# Fitting a helical minibinder to a halobacterial DUF7344 protein

The surface this binder covered was a mostly helical patch on a DUF7344 domain-containing protein from Halobacteria. Two stretches of the chain met there, presenting leucines and phenylalanines bordered by acidic and other polar side chains.

Target sequence: MPETESSTLELDTVFALLSESRRRYLLYHFLENDVGNVENLSARIAAWEADSSVREVDEDDRRGVAVSLIHNHMPRLADHDVLEYDDRNGDAVTTPTFEKLRPFLEQARAQEGTSTVPDRSQLSVLYSTPPPEPYPPESGEADGEEPASPEDD

Starting binder, 63 residues: QDEEEEMIKMAKKMLEKLEEFFEEKLEEAGGDPEKLKKIKKLKKIFEAILKAFVEQYLEEENQ

Modelled complex:
Amino acid sequence: MPETESSTLELDTVFALLSESRRRYLLYHFLENDVGNVENLSARIAAWEADSSVREVDEDDRRGVAVSLIHNHMPRLADHDVLEYDDRNGDAVTTPTFEKLRPFLEQARAQEGTSTVPDRSQLSVLYSTPPPEPYPPESGEADGEEPASPEDD
Amino acid sequence: QDEEEEMIKMAKKMLEKLEEFFEEKLEEAGGDPEKLKKIKKLKKIFEAILKAFVEQYLEEENQ
Repeated sequence: MPETESSTLELDTVFALLSESRRRYLLYHFLENDVGNVENLSARIAAWEADSSVREVDEDDRRGVAVSLIHNHMPRLADHDVLEYDDRNGDAVTTPTFEKLRPFLEQARAQEGTSTVPDRSQLSVLYSTPPPEPYPPESGEADGEEPASPEDD
Repeated sequence: QDEEEEMIKMAKKMLEKLEEFFEEKLEEAGGDPEKLKKIKKLKKIFEAILKAFVEQYLEEENQ
């Protein structure tokens, strides 16, 4: 499929961009926000991966997330024109191309459940009356780290 | 008409790529239940993405 413009998203590209759980959670932030910064996002993603609050995030985890955002995820998204990323200050903003990705992100988020939405986590106090079964948060997080880590160096 | 044929062809091509990708991941997993669980989760996400793509196309055609 020859594409003459680099701003068009192919379905293959959508699958590749959404194959890693960390990159999916990064993109879910932009479903609710047009702007993000690597420093804030790395802390929030690390908290989500650890199922903890941002204040309790392990610094090594936050740093590992930040490294992956700076060197892998943000550049890759910028290469596909999904975000505009300024690597000098860590700011990223959505583009019109992001809007083409939005419906796919909505479906992916629905499949992963509500625990992947930070703002909905804040509102989950109102939804904290789930079914009366206690279930510790172990089965969801353990799954999300490697399903599609391509080894493409 | 030609647009519908292109959509069906693209969706079929994507399904074939998903099947090949999934078959490779299953072989790499070697029956490991943890790896199988991760593969199933990703497959559901990709299937939902493909479904959304097709449904959007069909709804826009019916508008």

Every structure and binding outcome here was predicted by computation rather than measured.

At the start, the binder's first helix laid Met14 and Leu18 against target Phe15, while its Lys17 formed a salt bridge with target Asp12. Its second helix spanned both stretches, from target Leu11 and Ser19 across to Phe104 and Glu112. Each candidate added binder mutations to the best design so far, the reference, and was compared with it.

## Along the binder's second helix

When L18M+I45T was modeled, the complex was destabilized. Binder Leu18 had rested on target Phe15, and binder Ile45 on target Ala108 and Glu112. Smaller, polar threonine may have covered that spot poorly, but no reliable binding arrangement emerged to show this.

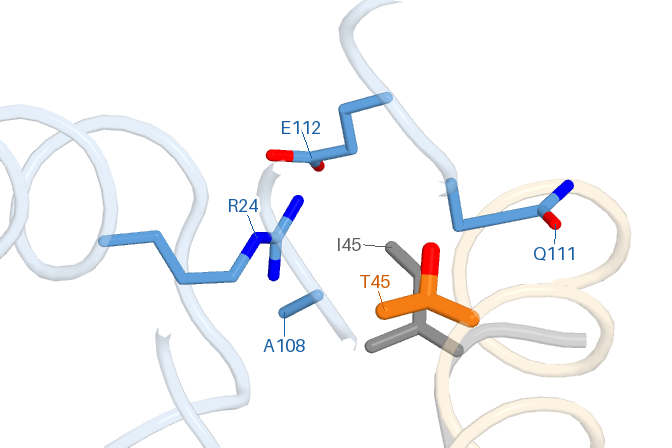
I45T near target Ala108 and Glu112, with the old side chain gray, the new one orange and target residues blue. Each close-up shows one of several predicted models, with close polar atoms joined by dashes; the description keeps to bonds found in a majority of the models.

The binder with M14L+L42F+L50Y+F53Q was a weaker predicted hit than the reference. Binder Met14, Phe53 and, marginally, Leu50 had gathered around target Leu11, while binder Leu42 met target Ser19. The candidate's placement was uncertain; losing the ring at 53 and adding bulk at 42 and 50 were all plausible costs.

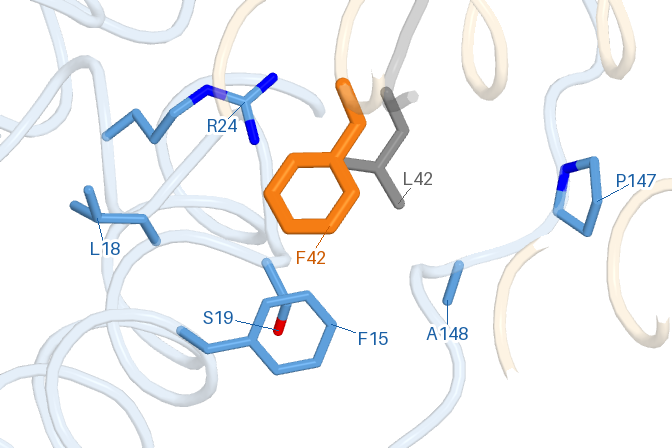
L42F beside target Leu18, Ser19 and Arg24.

Next came I49V+A52V, and predicted affinity improved greatly. Binder position 49, now smaller, kept target Phe15 and Phe104 and traded target Leu18 for Val14. Binder Ala52 had reached only target Gln107, whereas valine also met Pro103 and Phe104. Redistributing nonpolar bulk may have seated the helix better, although the binder shifted, losing its Lys17 salt bridge and its Met14 contact with target Phe15. The pair became the reference.

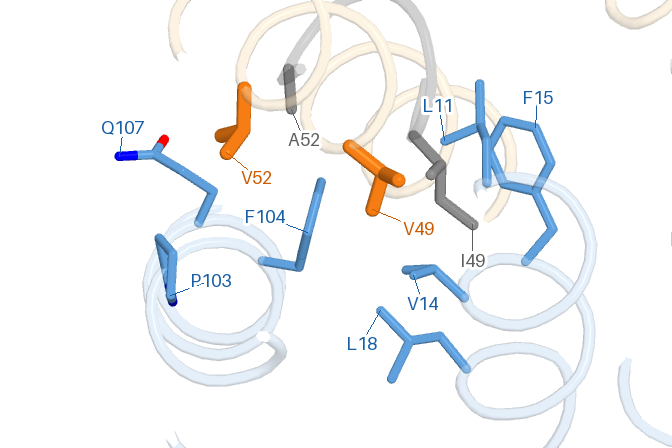
I49V+A52V among target Val14, Phe15, Pro103, Phe104 and Gln107.

Relative to this reference, K38E+V52F made the modeled interaction neither clearly stronger nor weaker. Binder position 38 had no lasting contact in either form. Phenylalanine at 52 met the same target residues as valine, with the binder sitting differently, so the extra bulk apparently offered little. Neither mutation was kept.

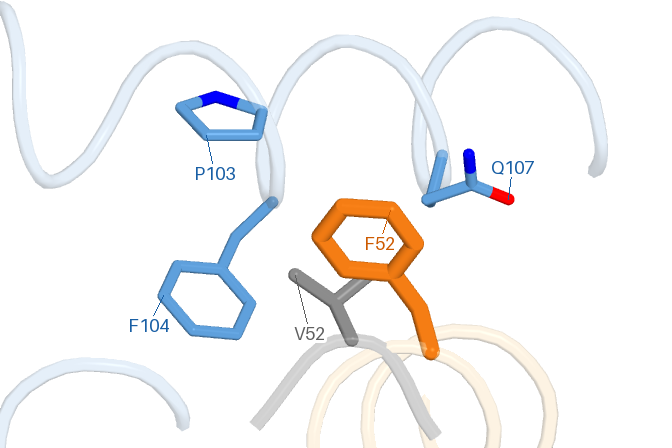
V52F against target Pro103, Phe104 and Gln107.

Bearing L18Y+F22K+I45H+A48K, the binder was predicted to bind far less strongly. Its Ile45 had nestled among target Arg24, Ala108, Gln111 and Glu112, its Ala48 against Gln111, and its Leu18 against Phe15. With no dependable complex, larger polar groups disrupting that fit remained an inference. Binder Phe22 had no steady target contact, but may have supported the fold.

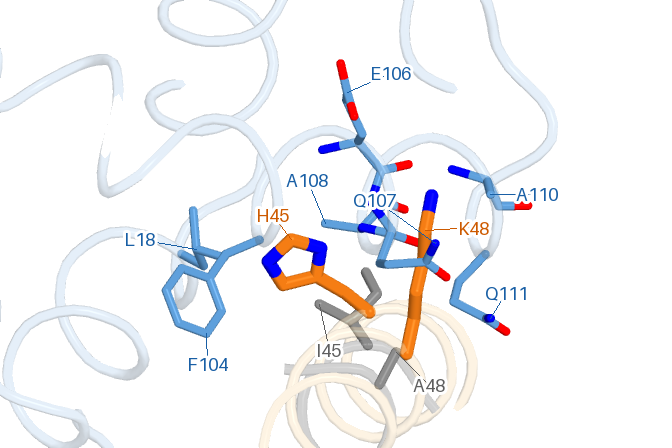
I45H+A48K, laid onto the reference's pose, near target Gln107, Ala108 and Gln111.

## Around target Ser19 and Gln111

Modeling L42V+K44N+F46Y+F53W destabilized the complex. The binder shifted, and both its shorter Val42 and its Tyr46 lost target Ser19, though the tyrosine hydrogen-bonded to the backbone of target Phe15. Binder Asn44 settled against target Gln111, and binder Trp53 retained target Leu11 and Phe104. The new contacts seemingly failed to repay the lost packing.

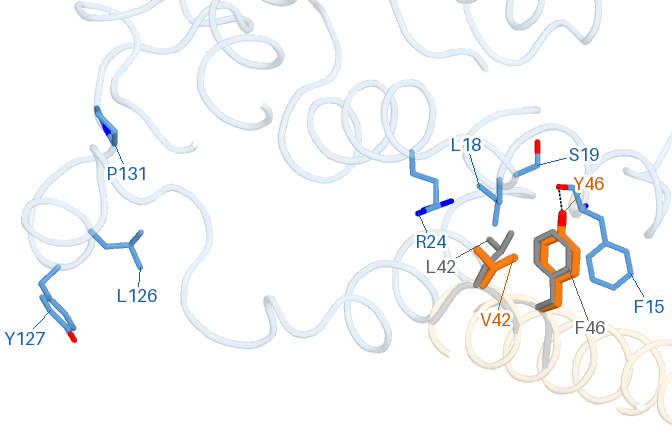
F46Y+L42V near target Phe15, Leu18 and Ser19.

The K17V+L42I candidate was a much weaker computed hit, and could not be placed reliably. Binder Lys17 had no steady partner in the reference, while binder Leu42 touched target Ser19. Both replacements branch close to the backbone, which helices tend to disfavor, but the contacts alone did not explain so large a drop.

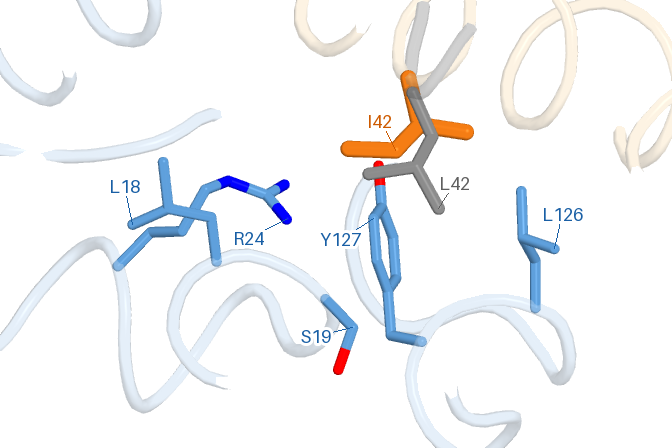
L42I, superimposed on the reference's pose, near target Ser19 and Arg24.

With F21I+I39R+A48V+Q56E, expected affinity worsened sharply. Binder Phe21 and Ile39 had lacked lasting target contacts, and binder Gln56 only grazed target Pro103 and Phe104. Binder Ala48 had lain against target Gln111, where valine might have been too bulky, though no trustworthy structure was available to check.

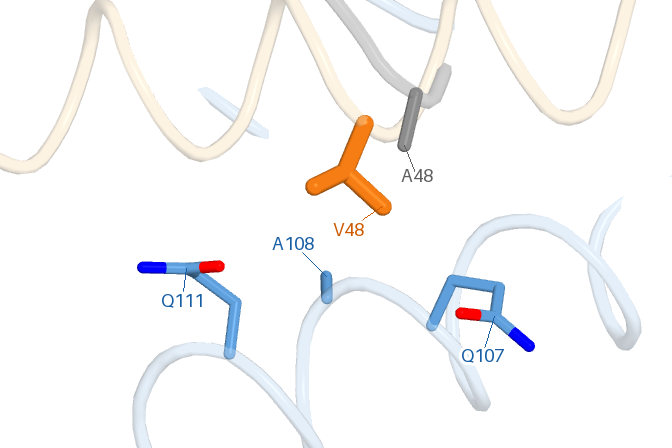
A48V beside target Gln107, Ala108 and Gln111.

## The edge at target Glu112

Compared with the reference, L18Q+K41E left the predicted interaction about the same, and was not kept. Binder Gln18 only brushed target Phe15, and binder Glu41 lost the lysine's contact with target Glu112, as like charges might. However, the binder shifted, restoring its Lys17 salt bridge and its Met14 packing on target Asp12 and Phe15, which perhaps compensated.

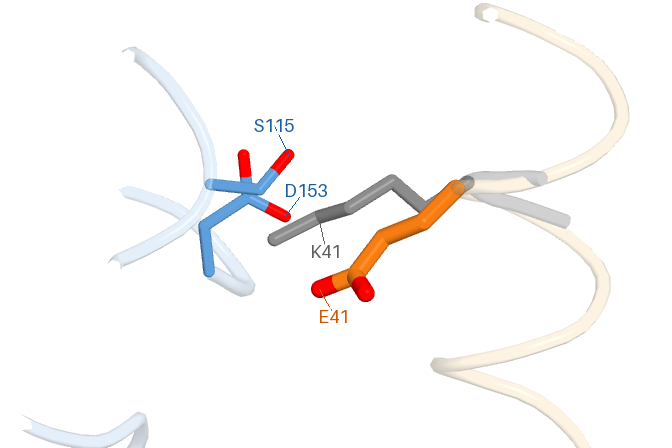
K41E, with the old binder laid onto the new pose, and target Ser115 and Asp153.

Carrying E5R+K38E+K41H+K44P, the binder was predicted to bind more strongly, and became the reference. Its His41 hydrogen-bonded to target Glu112, where lysine had simply rested. Its Pro44 sat against target Gln111, previously just grazed, while positions 5 and 38 still had no steady contact. Proline can bend a helix and may have encouraged the accompanying shift, in which binder Lys17 regained target Asp12 and binder Phe46 reached target Leu18. Binder Ile45 and Val49 lost target Arg24 and Phe15, respectively. No single mutation could claim the gain.

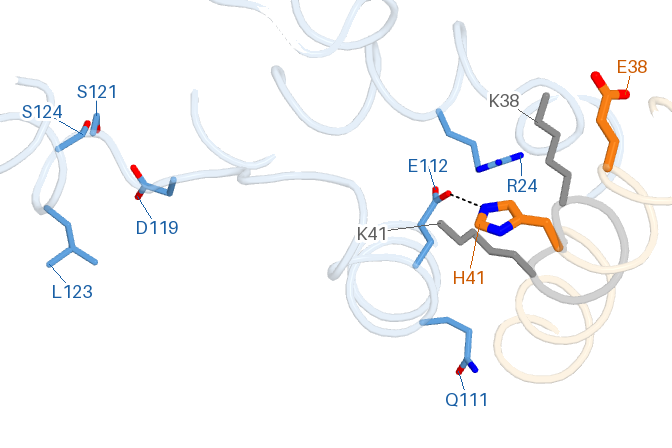
K41H+K38E with target Arg24, Gln111 and Glu112.

## Between target Leu11 and Phe104

When K17R+L18H+F46L+F53D was modeled, the complex was greatly destabilized. Binder Arg17 preserved the salt bridge but lost target Leu11. Binder His18 and Leu46 still met target Phe15, although Leu46 gave up target Leu18 and Ser19. Binder Asp53 kept target Phe104 but lost Glu10 and Leu11; a short acid probably suited this greasy spot, next to a glutamate, poorly.

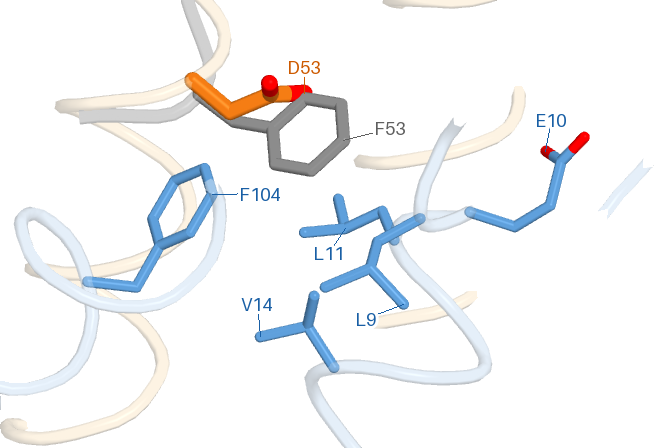
F53D among target Glu10, Leu11 and Phe104.

The binder with M14F+L42Y+I45D+F53L was a far weaker predicted hit, with no well-defined placement. Binder Met14 and Phe53 had shared target Leu11, and binder Leu42 had touched target Ser19. Besides reshaping those side chains, the candidate put an acid where binder Ile45 had met target Ala108 and Glu112, possibly exchanging packing for repulsion.

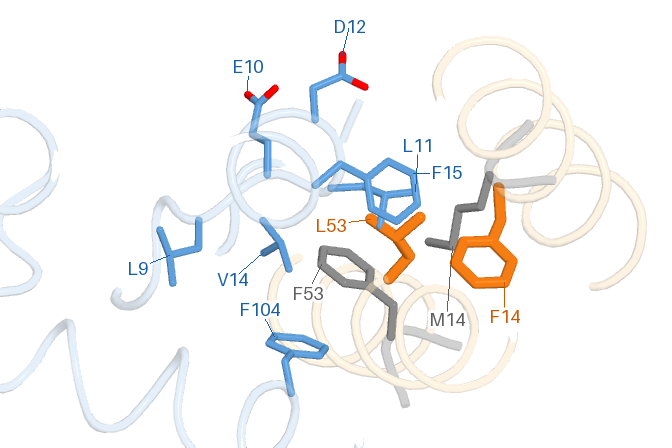
F53L+M14F, overlaid on the reference's pose, around target Leu11, Phe15 and Phe104.

L42A+A48I+F53E+Q56K followed, and computed affinity fell steeply. The mutations shortened the binder side chain facing target Ser19, enlarged the one facing Gln107, and introduced charges near Phe104, one replacing the ring that also covered Leu11. Any could have hurt, and the binding geometry was unresolved.

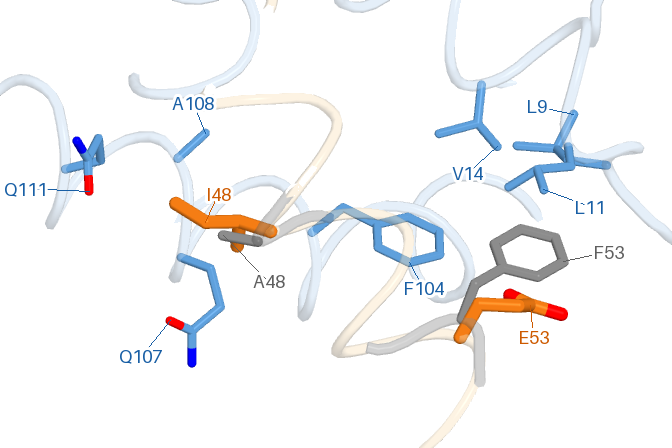
F53E+A48I with target Leu11, Phe104 and Gln107.

Relative to the reference, K17V+H41R+F53I+Y57I made the modeled interaction much weaker. Binder Val17 touched target Leu11, Asp12 and Phe15 but could form no salt bridge. Binder Arg41 lost the hydrogen bond to target Glu112 and brought positive charge near target Arg24. Binder Ile53 and Leu50 both lost target Leu11, while position 57 stayed without a partner. Charge and packing probably both suffered.

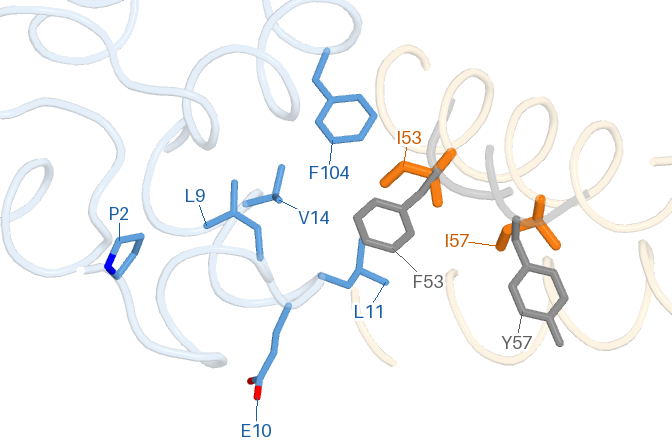
F53I+Y57I near target Glu10, Leu11 and Phe104.

## Over target Phe15 and Asp12

Bearing E4D+L18F+K35R+F46L, the binder was expected to bind more strongly, and became the reference. Binder positions 18 and 46 effectively swapped side chains, both staying on target Phe15. Leu46 lacked the old contacts with target Leu18 and Ser19, but binder Ile45 regained target Arg24. Binder positions 4 and 35 had no steady target contact, so a better fit around Phe15 was a plausible, unisolated cause.

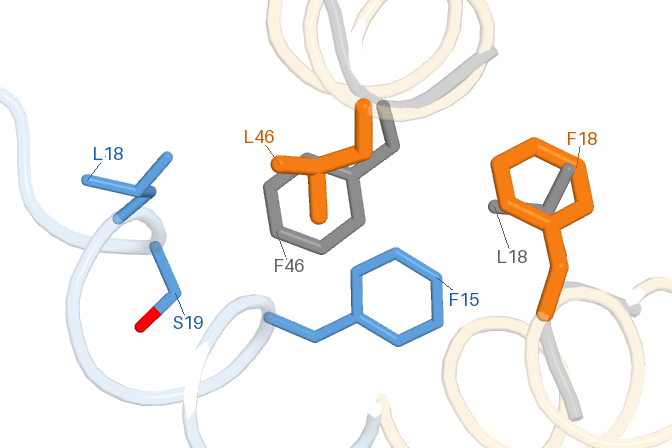
F46L+L18F around target Phe15, Leu18 and Ser19.

When K17R+E61L was modeled, the complex's stability was essentially unaffected, and the reference stood. Like lysine, binder Arg17 lay on target Leu11 and paired with Asp12, suggesting that either positive side chain served. Binder position 61 had no lasting partner, and a new contact between binder Phe53 and target Val14 brought no evident benefit.

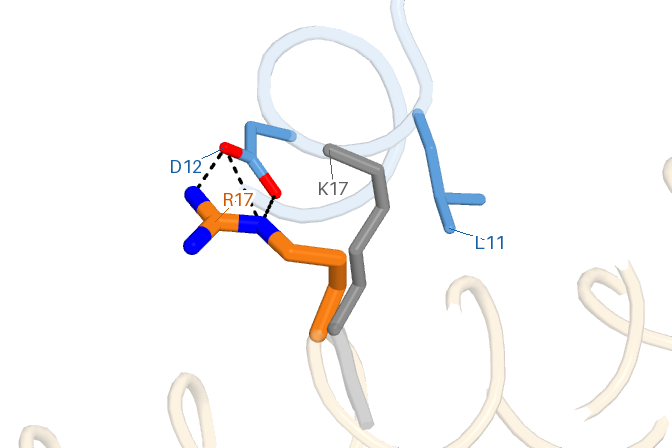
K17R beside target Leu11 and Asp12.

## What this surface asked of a binder

The best design combined I49V+A52V, E5R+K38E+K41H+K44P and E4D+L18F+K35R+F46L. It was predicted to bind far better than the start, with a confidently modeled interface.

Final sequence: QDEDREMIKMAKKMLEKFEEFFEEKLEEAGGDPERLKEIKHLKPILEAVLKVFVEQYLEEENQ

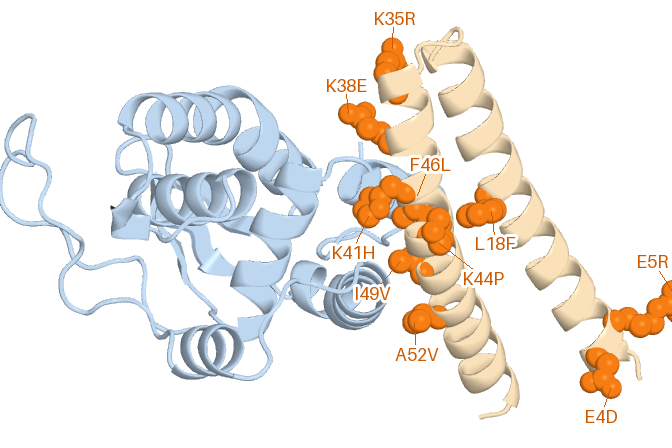
The whole final complex, with the target pale blue, the binder pale orange and side chains changed from the start as orange spheres.

The predictions favored a nonpolar center: binder Phe53 spanning target Leu11 and Phe104, compact valines at binder positions 49 and 52 against Phe104, and binder Phe18 and Leu46 on target Phe15, joined there by binder Phe21 and Leu50. Binder Ile45 against target Ala108 and binder Leu42 against target Ser19 extended that face. At the edges, they favored a positive residue at binder position 17 for target Asp12, and the combination containing binder His41 and Pro44 for target Glu112 and Gln111.

They disfavored every candidate that replaced binder Leu42 or Phe53, made Ile45 polar, enlarged Ala48 or put valine at 17. Those changes always came with other mutations, so each was a likely liability to avoid rather than an isolated cause.